# A nanobody on the helices and loops of RuvC

The surface this nanobody covers is a patch of helices and loops on RuvC from Paenibacillaceae, an endonuclease that resolves Holliday junctions in DNA. All structures and outcomes here are computed, and real binding may differ.

Target: MNVLFCDQSLLKFGYSIYDASALQCTLITAGVLQLDDKSAVMNRLFVIENWLNDIIAKYNIQHVVVEEIQMQRNVRTYRKLCMLFYVLESVCWRKGISFESIHVTTWRTHGIKTMLNLPDGKKMTLYNYFYTQFKHDQSFDHNVSDALGLGLYWSRITYPNADIGWDNNKA

Starting nanobody: QVQLQESGGGLVQAGGSLRLSCAASGSLTDKTVPGWYRQAPGKQREFVAISYGENIEYAGSVKGRFTISRDNAKNTVYLQMNSLEPEDTAVYYCNVVKRFRPYWGQGTQVTVSA

Predicted structure:
């Protein structure tokens, strides 16, 4: 099944798409939706909503996984994150697409760090790992690393025996 | 599937040197991520060194004394350990991450006498 993974943001929205099954999980694509920080929050949310509808249709997305909201000291920041989370979940709900969220500490610190034997759960450590995997792709953006890691974590938990295919030499 | 076999452990006096080797049963490539970990008696396994291609990271306690390296043509990972101290006494494990799966060796004992 085709699964969308979101490291959602109102500035640099990282995403990845895997074709996941019990035998094989394959990265289909990954990228960053760049938002304009000079644009009003509601305009950026509208862009994200339209983008999500387009991605679901283009890739026949059957499941969406996002990073869970963390408690914020800044009420305005927390509200914006809740609005973004609502947009993602509401599109999925209207389309009958399954939706789940995973805490960053679960998928990165207690998940992917252990799965890859990384020295720590820091964002830069995960970036260095994925940079090694994609160093032939000059378009590799560090804002994609968490979306790739979330997808890797989810795939390994859901399909523990699947081969994770990442053919960097051929399309 | 990668099988790993460590060698080169043993007993050495403080201030001495050892070179650990880790033979891999499969091909090591630029995308393969080798590392070394160690476990002293009664302690949890701890990180020693990892190589992300040209980016190398060491535990603070071994930086400047230990060097991770590899020879992809020989499918072998190395750990050069210099200026050894009694606190370096542990079972040393080779680790390789290939195709997003970690593979472990059986470990080799290193004992540093005062």
């Amino acid at each position: 099944m085709n699964v969308l993974f979101c490291d959602q943001s109102l500035l640099k929205f990282g995403y990845s798409i895997y074709d996941a099954s019990a035998l094989q999980c394959t990265l289909i694509t990954a990228g960053v939706l760049q938002l304009d920080d000079k644009s009003a929050v509601m305009n950026r949310l509208f862009v994200i909503e339209n983008w999500l509808n387009d991605i679901i249709a283009k890739y026949n997305i059957q499941h969406v996984v996002v990073e869970e909201i963390q408690m914020q000291r800044n009420v305005r920041t927390y509200r914006k994150l809740c609005m973004l989370f609502y947009v993602l979940e509401s599109v999925c709900w209207r389309k009958g697409i399954s939706f789940e969220s995973i805490h960053v500490t679960t998928w990165r610190t207690h998940g992917i760090k252990t799965m890859l034997n990384l020295p720590d759960g820091k964002k830069m450590t995960l970036y260095n790992y994925f940079y090694t995997q994609f160093k032939h792709d000059q378009s590799f953006d560090h804002n994609v690393s968490d979306a790739l890691g979330l997808g890797l974590y989810w795939s390994r938990i859901t399909y523990p025996n699947a081969d994770i295919g990442w053919d960097n030499n051929k399309a | 599937q990668v099988q790993l076999q460590e060698s080169g452990g043993g007993l050495v006096q403080a201030g001495g040197s050892l070179r650990l080797s880790c033979a891999a049963s499969g091909s090591l490539t630029d995308k393969t991520v080798p590392g070394w970990y160690r476990q002293a008696p009664g302690k949890q396994r701890e990180f020693v060194a990892i190589s992300y291609g040209e980016n190398i990271e060491y535990a603070g306690s071994v930086k400047g004394r230990f060097t991770i390296s590899r020879d992809n043509a020989k499918n072998t990972v190395y750990l050069q350990m210099n200026s050894l101290e009694p606190e370096d006494t542990a079972v040393y494990y080779c680790n390789v991450v290939k195709r997003f799966r970690p593979y472990w060796g059986q470990g080799t004992q290193v004992t540093v006498s005062a």

Numbering runs sequentially along each chain, without an antibody scheme. The binder's CDR3 loop sets Phe100 among the target's Leu116, Tyr129 and Leu152. CDR2 lies against the target's Pro119, Asn128 and Tyr129, and CDR1 reaches its Gln133. Each mutant is compared with the working design, the best so far, beginning with this one.

## E57W and P102Q

What do E57W in CDR2 and P102Q in CDR3 do to affinity? They lower it sharply, by prediction.

In the working design, Glu57 rests on the target's Pro119, near the like-charged Asp120, and Pro102 touches the target's Met115. The mutant cannot be placed confidently. Tryptophan may crowd the site, or losing proline may loosen the loop.

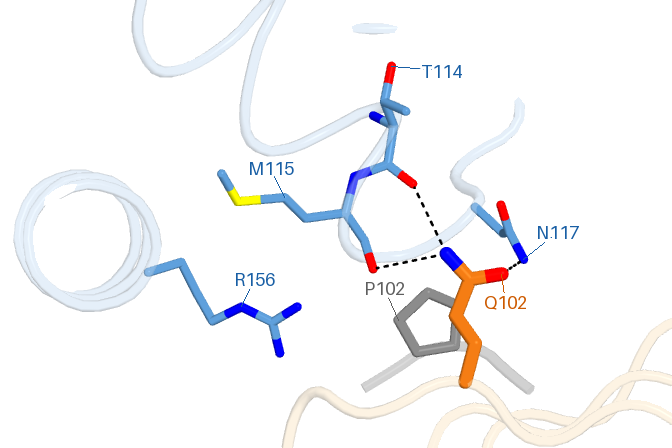
P102Q, with the old side chain gray, the new one orange, and the target's Thr114, Met115, Asn117 and Arg156 blue. Only one of the repeated predictions is pictured each time, with dashes for its possible hydrogen bonds; a bond that most other predictions lack is treated as absent in the text.

## I50M and R99N

Do I50M in CDR2 and R99N in CDR3 make the binder stickier? No, it is predicted to be less sticky.

Ile50 leans on the target's Pro119, and Arg99 forms a salt bridge with the target's Asp163. Methionine is more flexible than isoleucine, and neutral asparagine cannot make that bridge. Either could matter, but the mutant's position is uncertain.

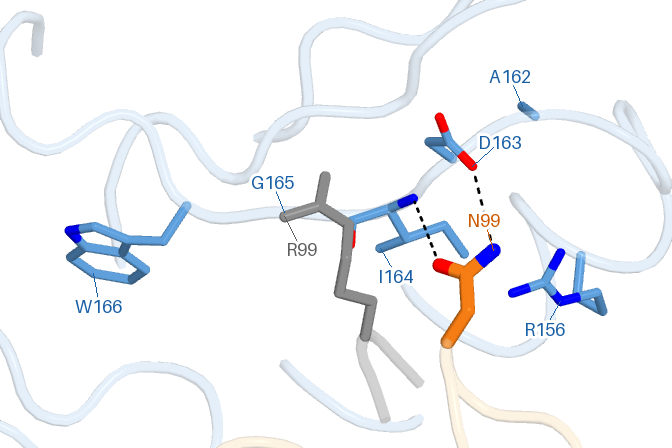
R99N near the target's Arg156, Asp163 and Trp166.

## V97Y and R99H

Would you say V97Y and R99H, both in CDR3, push affinity up or down? Far down, the prediction says.

Val97 sits against the target's Leu116 and Tyr129, where a tyrosine ring may not fit. Histidine, short and mostly uncharged, is a poor substitute for arginine opposite the target's Asp163. No reliable complex emerges to test either idea.

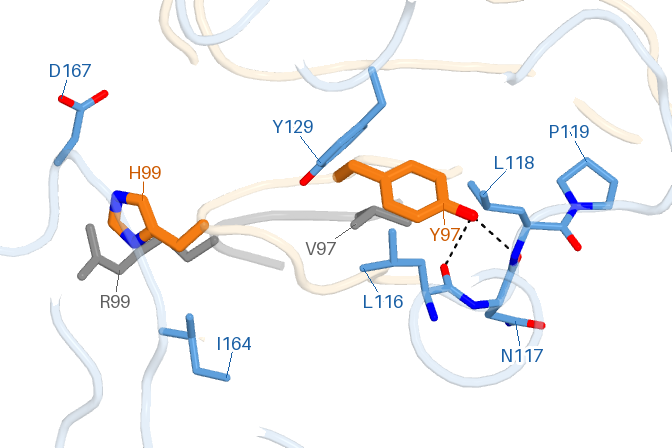
V97Y and R99H with the target's Leu116, Tyr129 and Ile164.

## Y52S and P102A

Is the variant with Y52S in CDR2 and P102A in CDR3 a weaker or stronger partner? Weaker, as modelled.

Tyr52 covers the target's Asn128 and Tyr129, while its backbone hydrogen-bonds to the target's Thr132. Serine offers much less surface, and alanine lacks the ring with which Pro102 meets the target's Met115. Lost packing is plausible, though the binding geometry is unresolved.

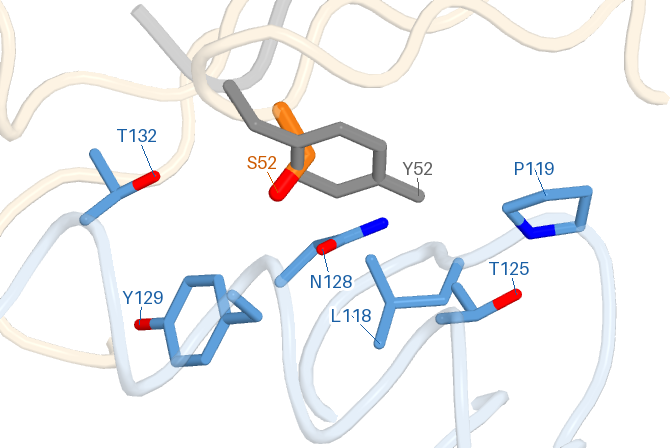
Y52S beside the target's Asn128, Tyr129 and Thr132.

## I50P and Y52R

True or false: I50P and Y52R, both in CDR2, weaken binding. True, and the predicted loss is large.

Proline removes a backbone hydrogen-bond donor and may distort the strand that holds Ile50 against the target's Pro119. Arginine brings charge to the neutral Asn128 and Tyr129 of the target. This mutant finds no convincing placement.

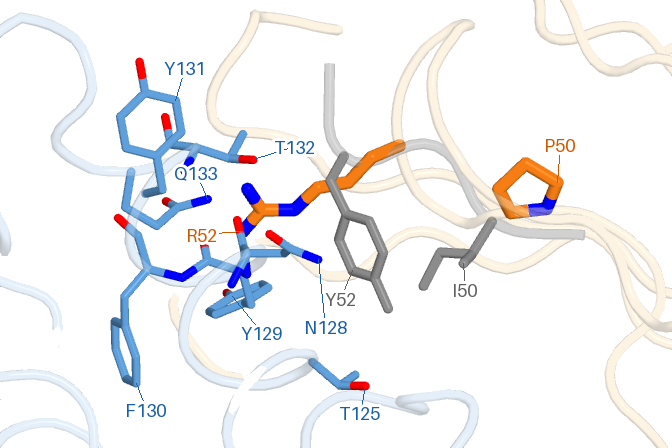
Y52R and I50P laid onto the earlier design's pose, near the target's Asn128, Tyr129 and Thr132.

## K31R and Y52L

What do K31R in CDR1 and Y52L in CDR2 do to affinity? They raise it greatly, by prediction.

Arg31 keeps lysine's contacts with the target's Gln133 and adds a hydrogen bond to that residue's backbone. Leu52 preserves tyrosine's contacts with the target's Asn128, Tyr129 and Thr132, and the backbone of the binder's Gly53 now bonds to Thr132 too. Perhaps the compact leucine lets the loop settle closer, but the credit belongs to the pair. This becomes the working design.

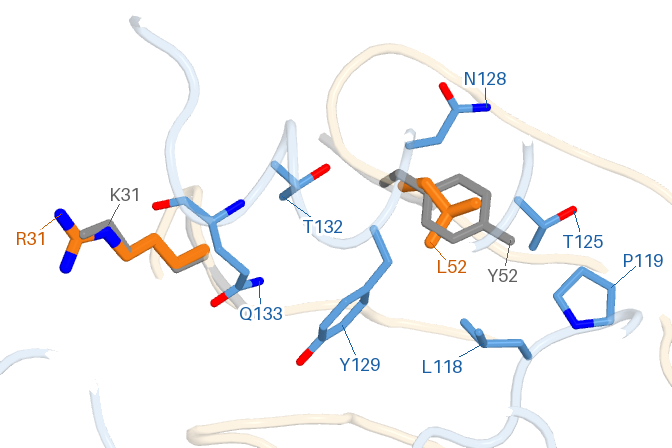
Y52L and K31R with the target's Asn128, Tyr129, Thr132 and Gln133.

## L52Q and R99D

Do L52Q and R99D make the binder stickier? No, far less sticky in the prediction.

Glutamine puts a polar amide where Leu52 covers the target's Asn128 and Tyr129. Aspartate turns the attraction to the target's Asp163 into likely repulsion. Both look costly, although no dependable structure shows it.

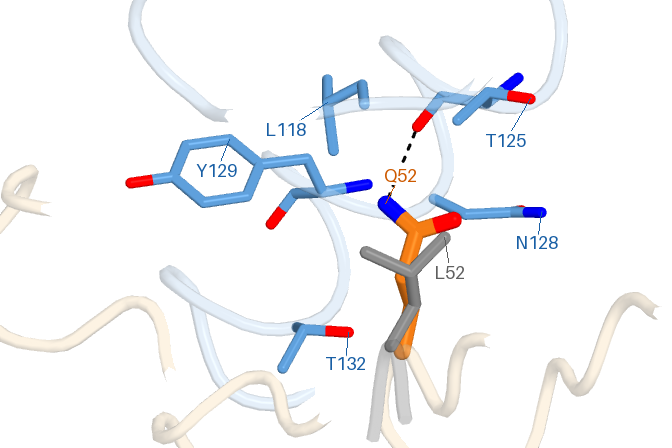
L52Q beside the target's Thr125, Asn128 and Tyr129.

## L52V and R99H

I'd welcome your opinion: do L52V and R99H push affinity up or down? The computed answer is steeply down.

Val52 still touches the target's Asn128 and Tyr129, but the backbone bond to its Thr132 is gone. His99 only grazes the target's Arg156 and Ile164, with no bridge to Asp163. Both shorter side chains appear to leave useful interactions unmade.

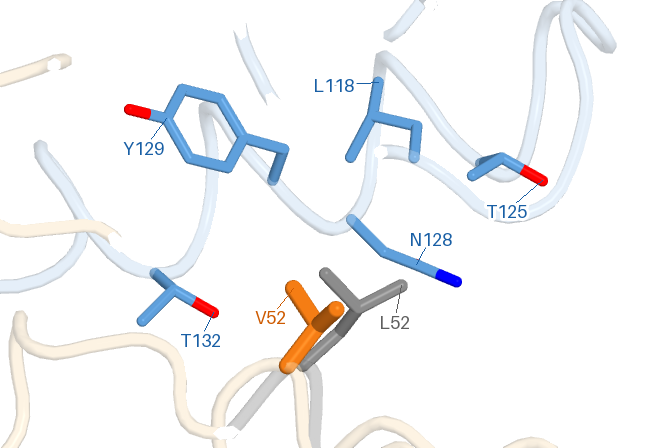
L52V beside the target's Asn128, Tyr129 and Thr132.

## I50Y and G53R

Is the variant with I50Y and G53R in CDR2 a weaker or stronger partner? Much weaker, the prediction suggests.

Ile50 meets the target's Pro119, and Gly53 brings its backbone up to the target's Thr132. Both replacements add bulk and may hold the loop away, but the complex is too uncertain to say.

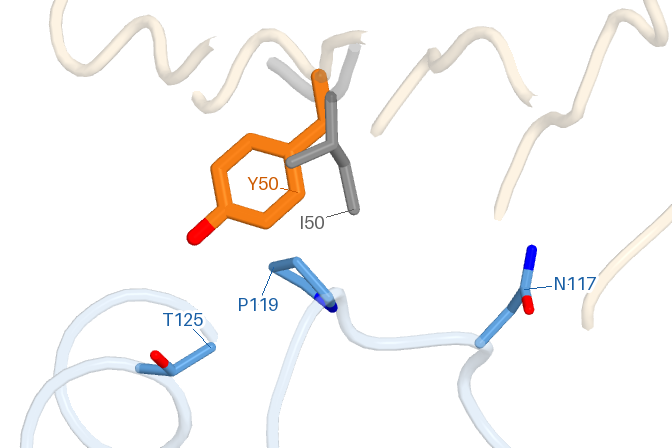
I50Y near the target's Asn117, Pro119 and Thr125.

## L52W and R99K

True or false: L52W and R99K weaken binding. True, it is predicted to be far weaker.

Tryptophan may be too large for leucine's place on the target's Asn128 and Tyr129. Lysine keeps a positive charge for the target's Asp163 but lacks arginine's forked tip. With no trustworthy structure, we cannot tell whether lysine alone would do.

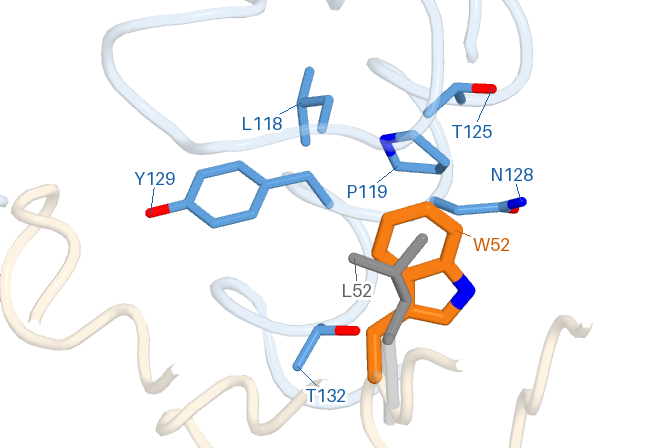
L52W near the target's Thr125, Asn128 and Tyr129.

## E57K and V97I

What do E57K and V97I do to affinity? Nothing meaningful; predicted affinity holds steady.

Lys57 turns a repulsion with the target's Asp120 into a salt bridge, yet lies near the target's positive Lys122. Ile97 touches the target's Leu116 and Tyr129, as valine does. The binder's Tyr37 gains a hydrogen bond to the target's Asn117, while its Asp30 loses a salt bridge to the target's Lys135. These changes may cancel, and neither mutation is kept here.

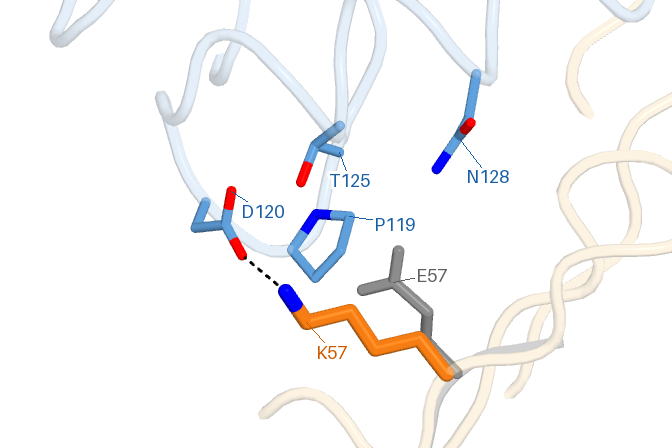
E57K near the target's Pro119, Asp120 and Thr125.

## T32D and V97I

Do T32D in CDR1 and V97I make the binder stickier? Yes, much stickier, as modelled.

Neither Thr32 nor Asp32 makes lasting contact with the target, and Ile97 keeps valine's partners, so their own contacts do not explain the gain. Elsewhere, the binder's Leu52 reaches the target's Thr125, and Glu57 hydrogen-bonds to Thr125 and rests against the target's Lys122. The binder's Asp30 leaves the target's Lys135, and Arg31 stops packing on its Gln133. The binder may be seated slightly differently. Both mutations enter the working design.

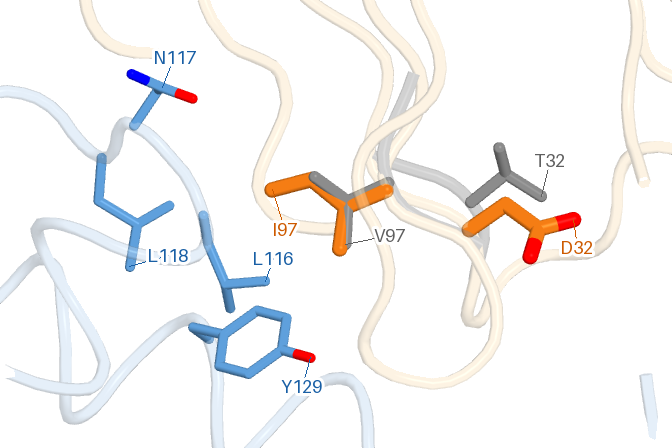
V97I and T32D, with the target's Leu116, Asn117 and Tyr129.

## L52N and I97L

Which way do you think L52N and I97L push affinity? A long way down, by prediction.

Asparagine is a polar replacement for leucine against the target's Thr125, Asn128 and Tyr129. Leucine at 97 stays hydrophobic but branches differently, which may spoil the fit to the target's Leu116 and Tyr129. Where this mutant would sit is unclear.

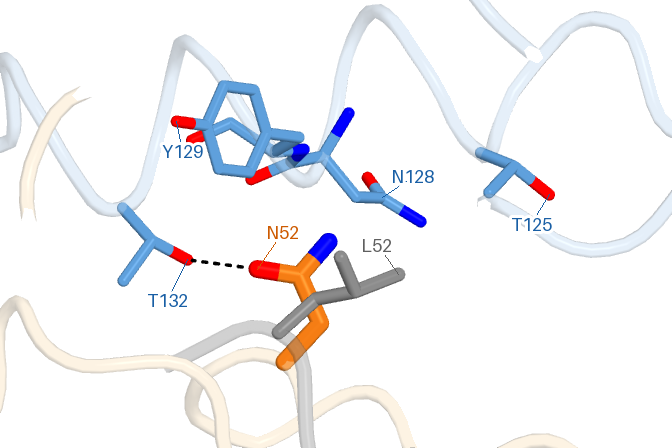
L52N beside the target's Thr125, Asn128 and Tyr129.

## G53R and R99P

Is the G53R and R99P variant a weaker or stronger partner? Far weaker, it appears from the prediction.

Gly53 now only brushes the target's Thr132, but arginine there could still crowd the loop. Proline cannot bridge to the target's Asp163 and constrains the CDR3 backbone. These remain guesses, as no firm arrangement emerges.

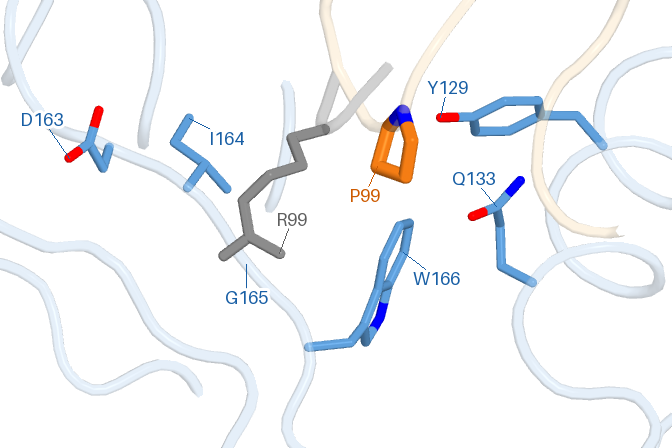
R99P near the target's Asp163, Ile164 and Trp166.

## R31K and L52Y

True or false: R31K and L52Y, which restore the starting residues, weaken binding. True, with a large predicted drop.

In the working design, Arg31 lies against the target's His136 and Trp166 and forms a salt bridge with its Asp137. Lysine retains only the backbone bond to the target's Gln133. Tyr52 keeps the target's Asn128 and Tyr129 but loses Thr125, and the binder's Glu57 comes away from the target's Lys122 and Thr125. New CDR3 contacts apparently fail to compensate, which supports the arginine and leucine pair without separating them.

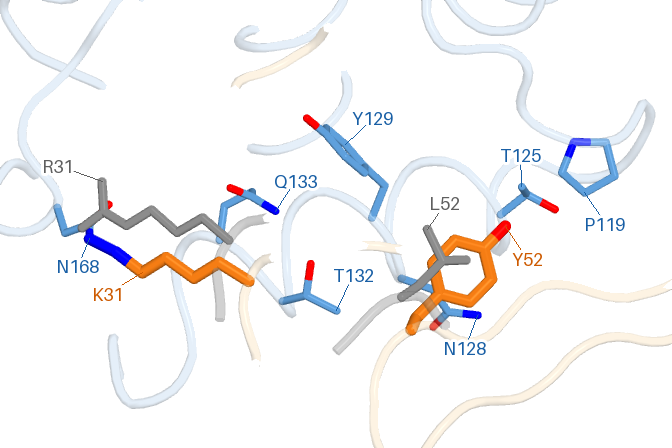
R31K and L52Y with the target's Thr125, Tyr129 and Gln133.

## G53A and E57G

What do G53A and E57G do to affinity? They lower it substantially, in the prediction.

Ala53 makes fuller contact with the target's Thr132, but Gly57 has no side chain to reach its Lys122 and Thr125. The binder's Leu52 also leaves Thr125, and its Phe100 trades the target's Ile112 and Leu116 for Trp166. A local gain seems to be outweighed by wider losses.

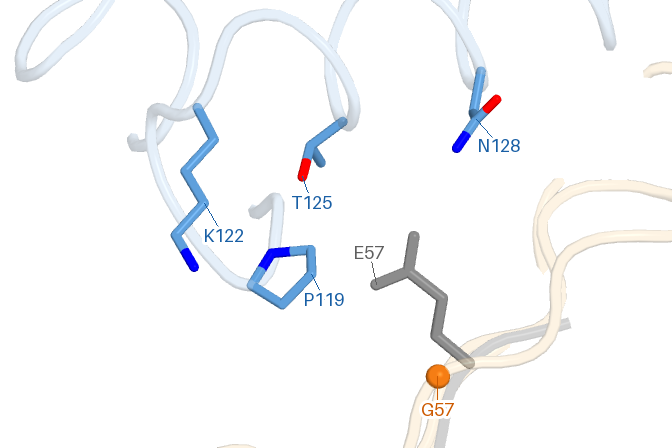
E57G near the target's Pro119, Lys122 and Thr125.

## What this target wants

The best design carries K31R, T32D, Y52L and V97I. Its interface is modelled with confidence, and it is predicted to bind far better than the start.

Its sequence: QVQLQESGGGLVQAGGSLRLSCAASGSLTDRDVPGWYRQAPGKQREFVAISLGENIEYAGSVKGRFTISRDNAKNTVYLQMNSLEPEDTAVYYCNVIKRFRPYWGQGTQVTVSA

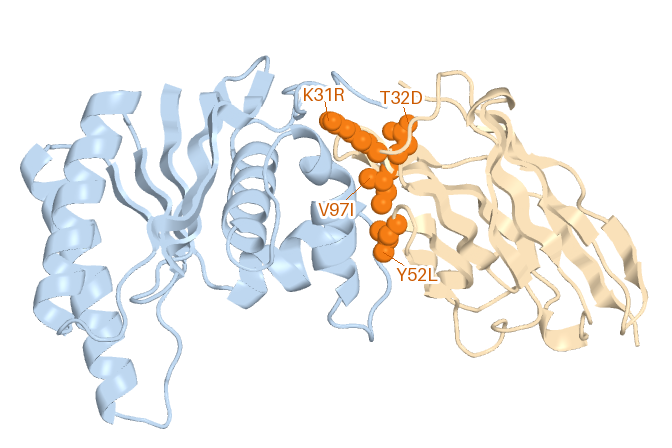
The whole final complex, with the target pale blue, the binder pale orange, and side chains that differ from the start as orange spheres.

The predictions favor a hydrophobic center around the target's Leu116 and Tyr129, supplied by Phe100 and a branched residue such as isoleucine at binder position 97. In CDR2 they favor Ile50 on the target's Pro119, a medium-sized, nonpolar leucine at 52, glycine at 53, and a long polar side chain at 57, such as glutamate reaching the target's Thr125. The framework's Tyr37, Phe47 and Trp104, never varied, cover the target's Asn117 and Pro119.

At the edges, the predictions favor arginine at 31 and 99, opposite the target's Asp137 and Asp163, along with Asp32, whose role is unexplained. They disfavor replacing Arg99 or Pro102, adding bulk at 50 or 53, putting tyrosine or leucine at 97, and swapping Leu52 for something smaller, polar or aromatic. Because every mutation comes with a partner, these preferences are inferences from pairs.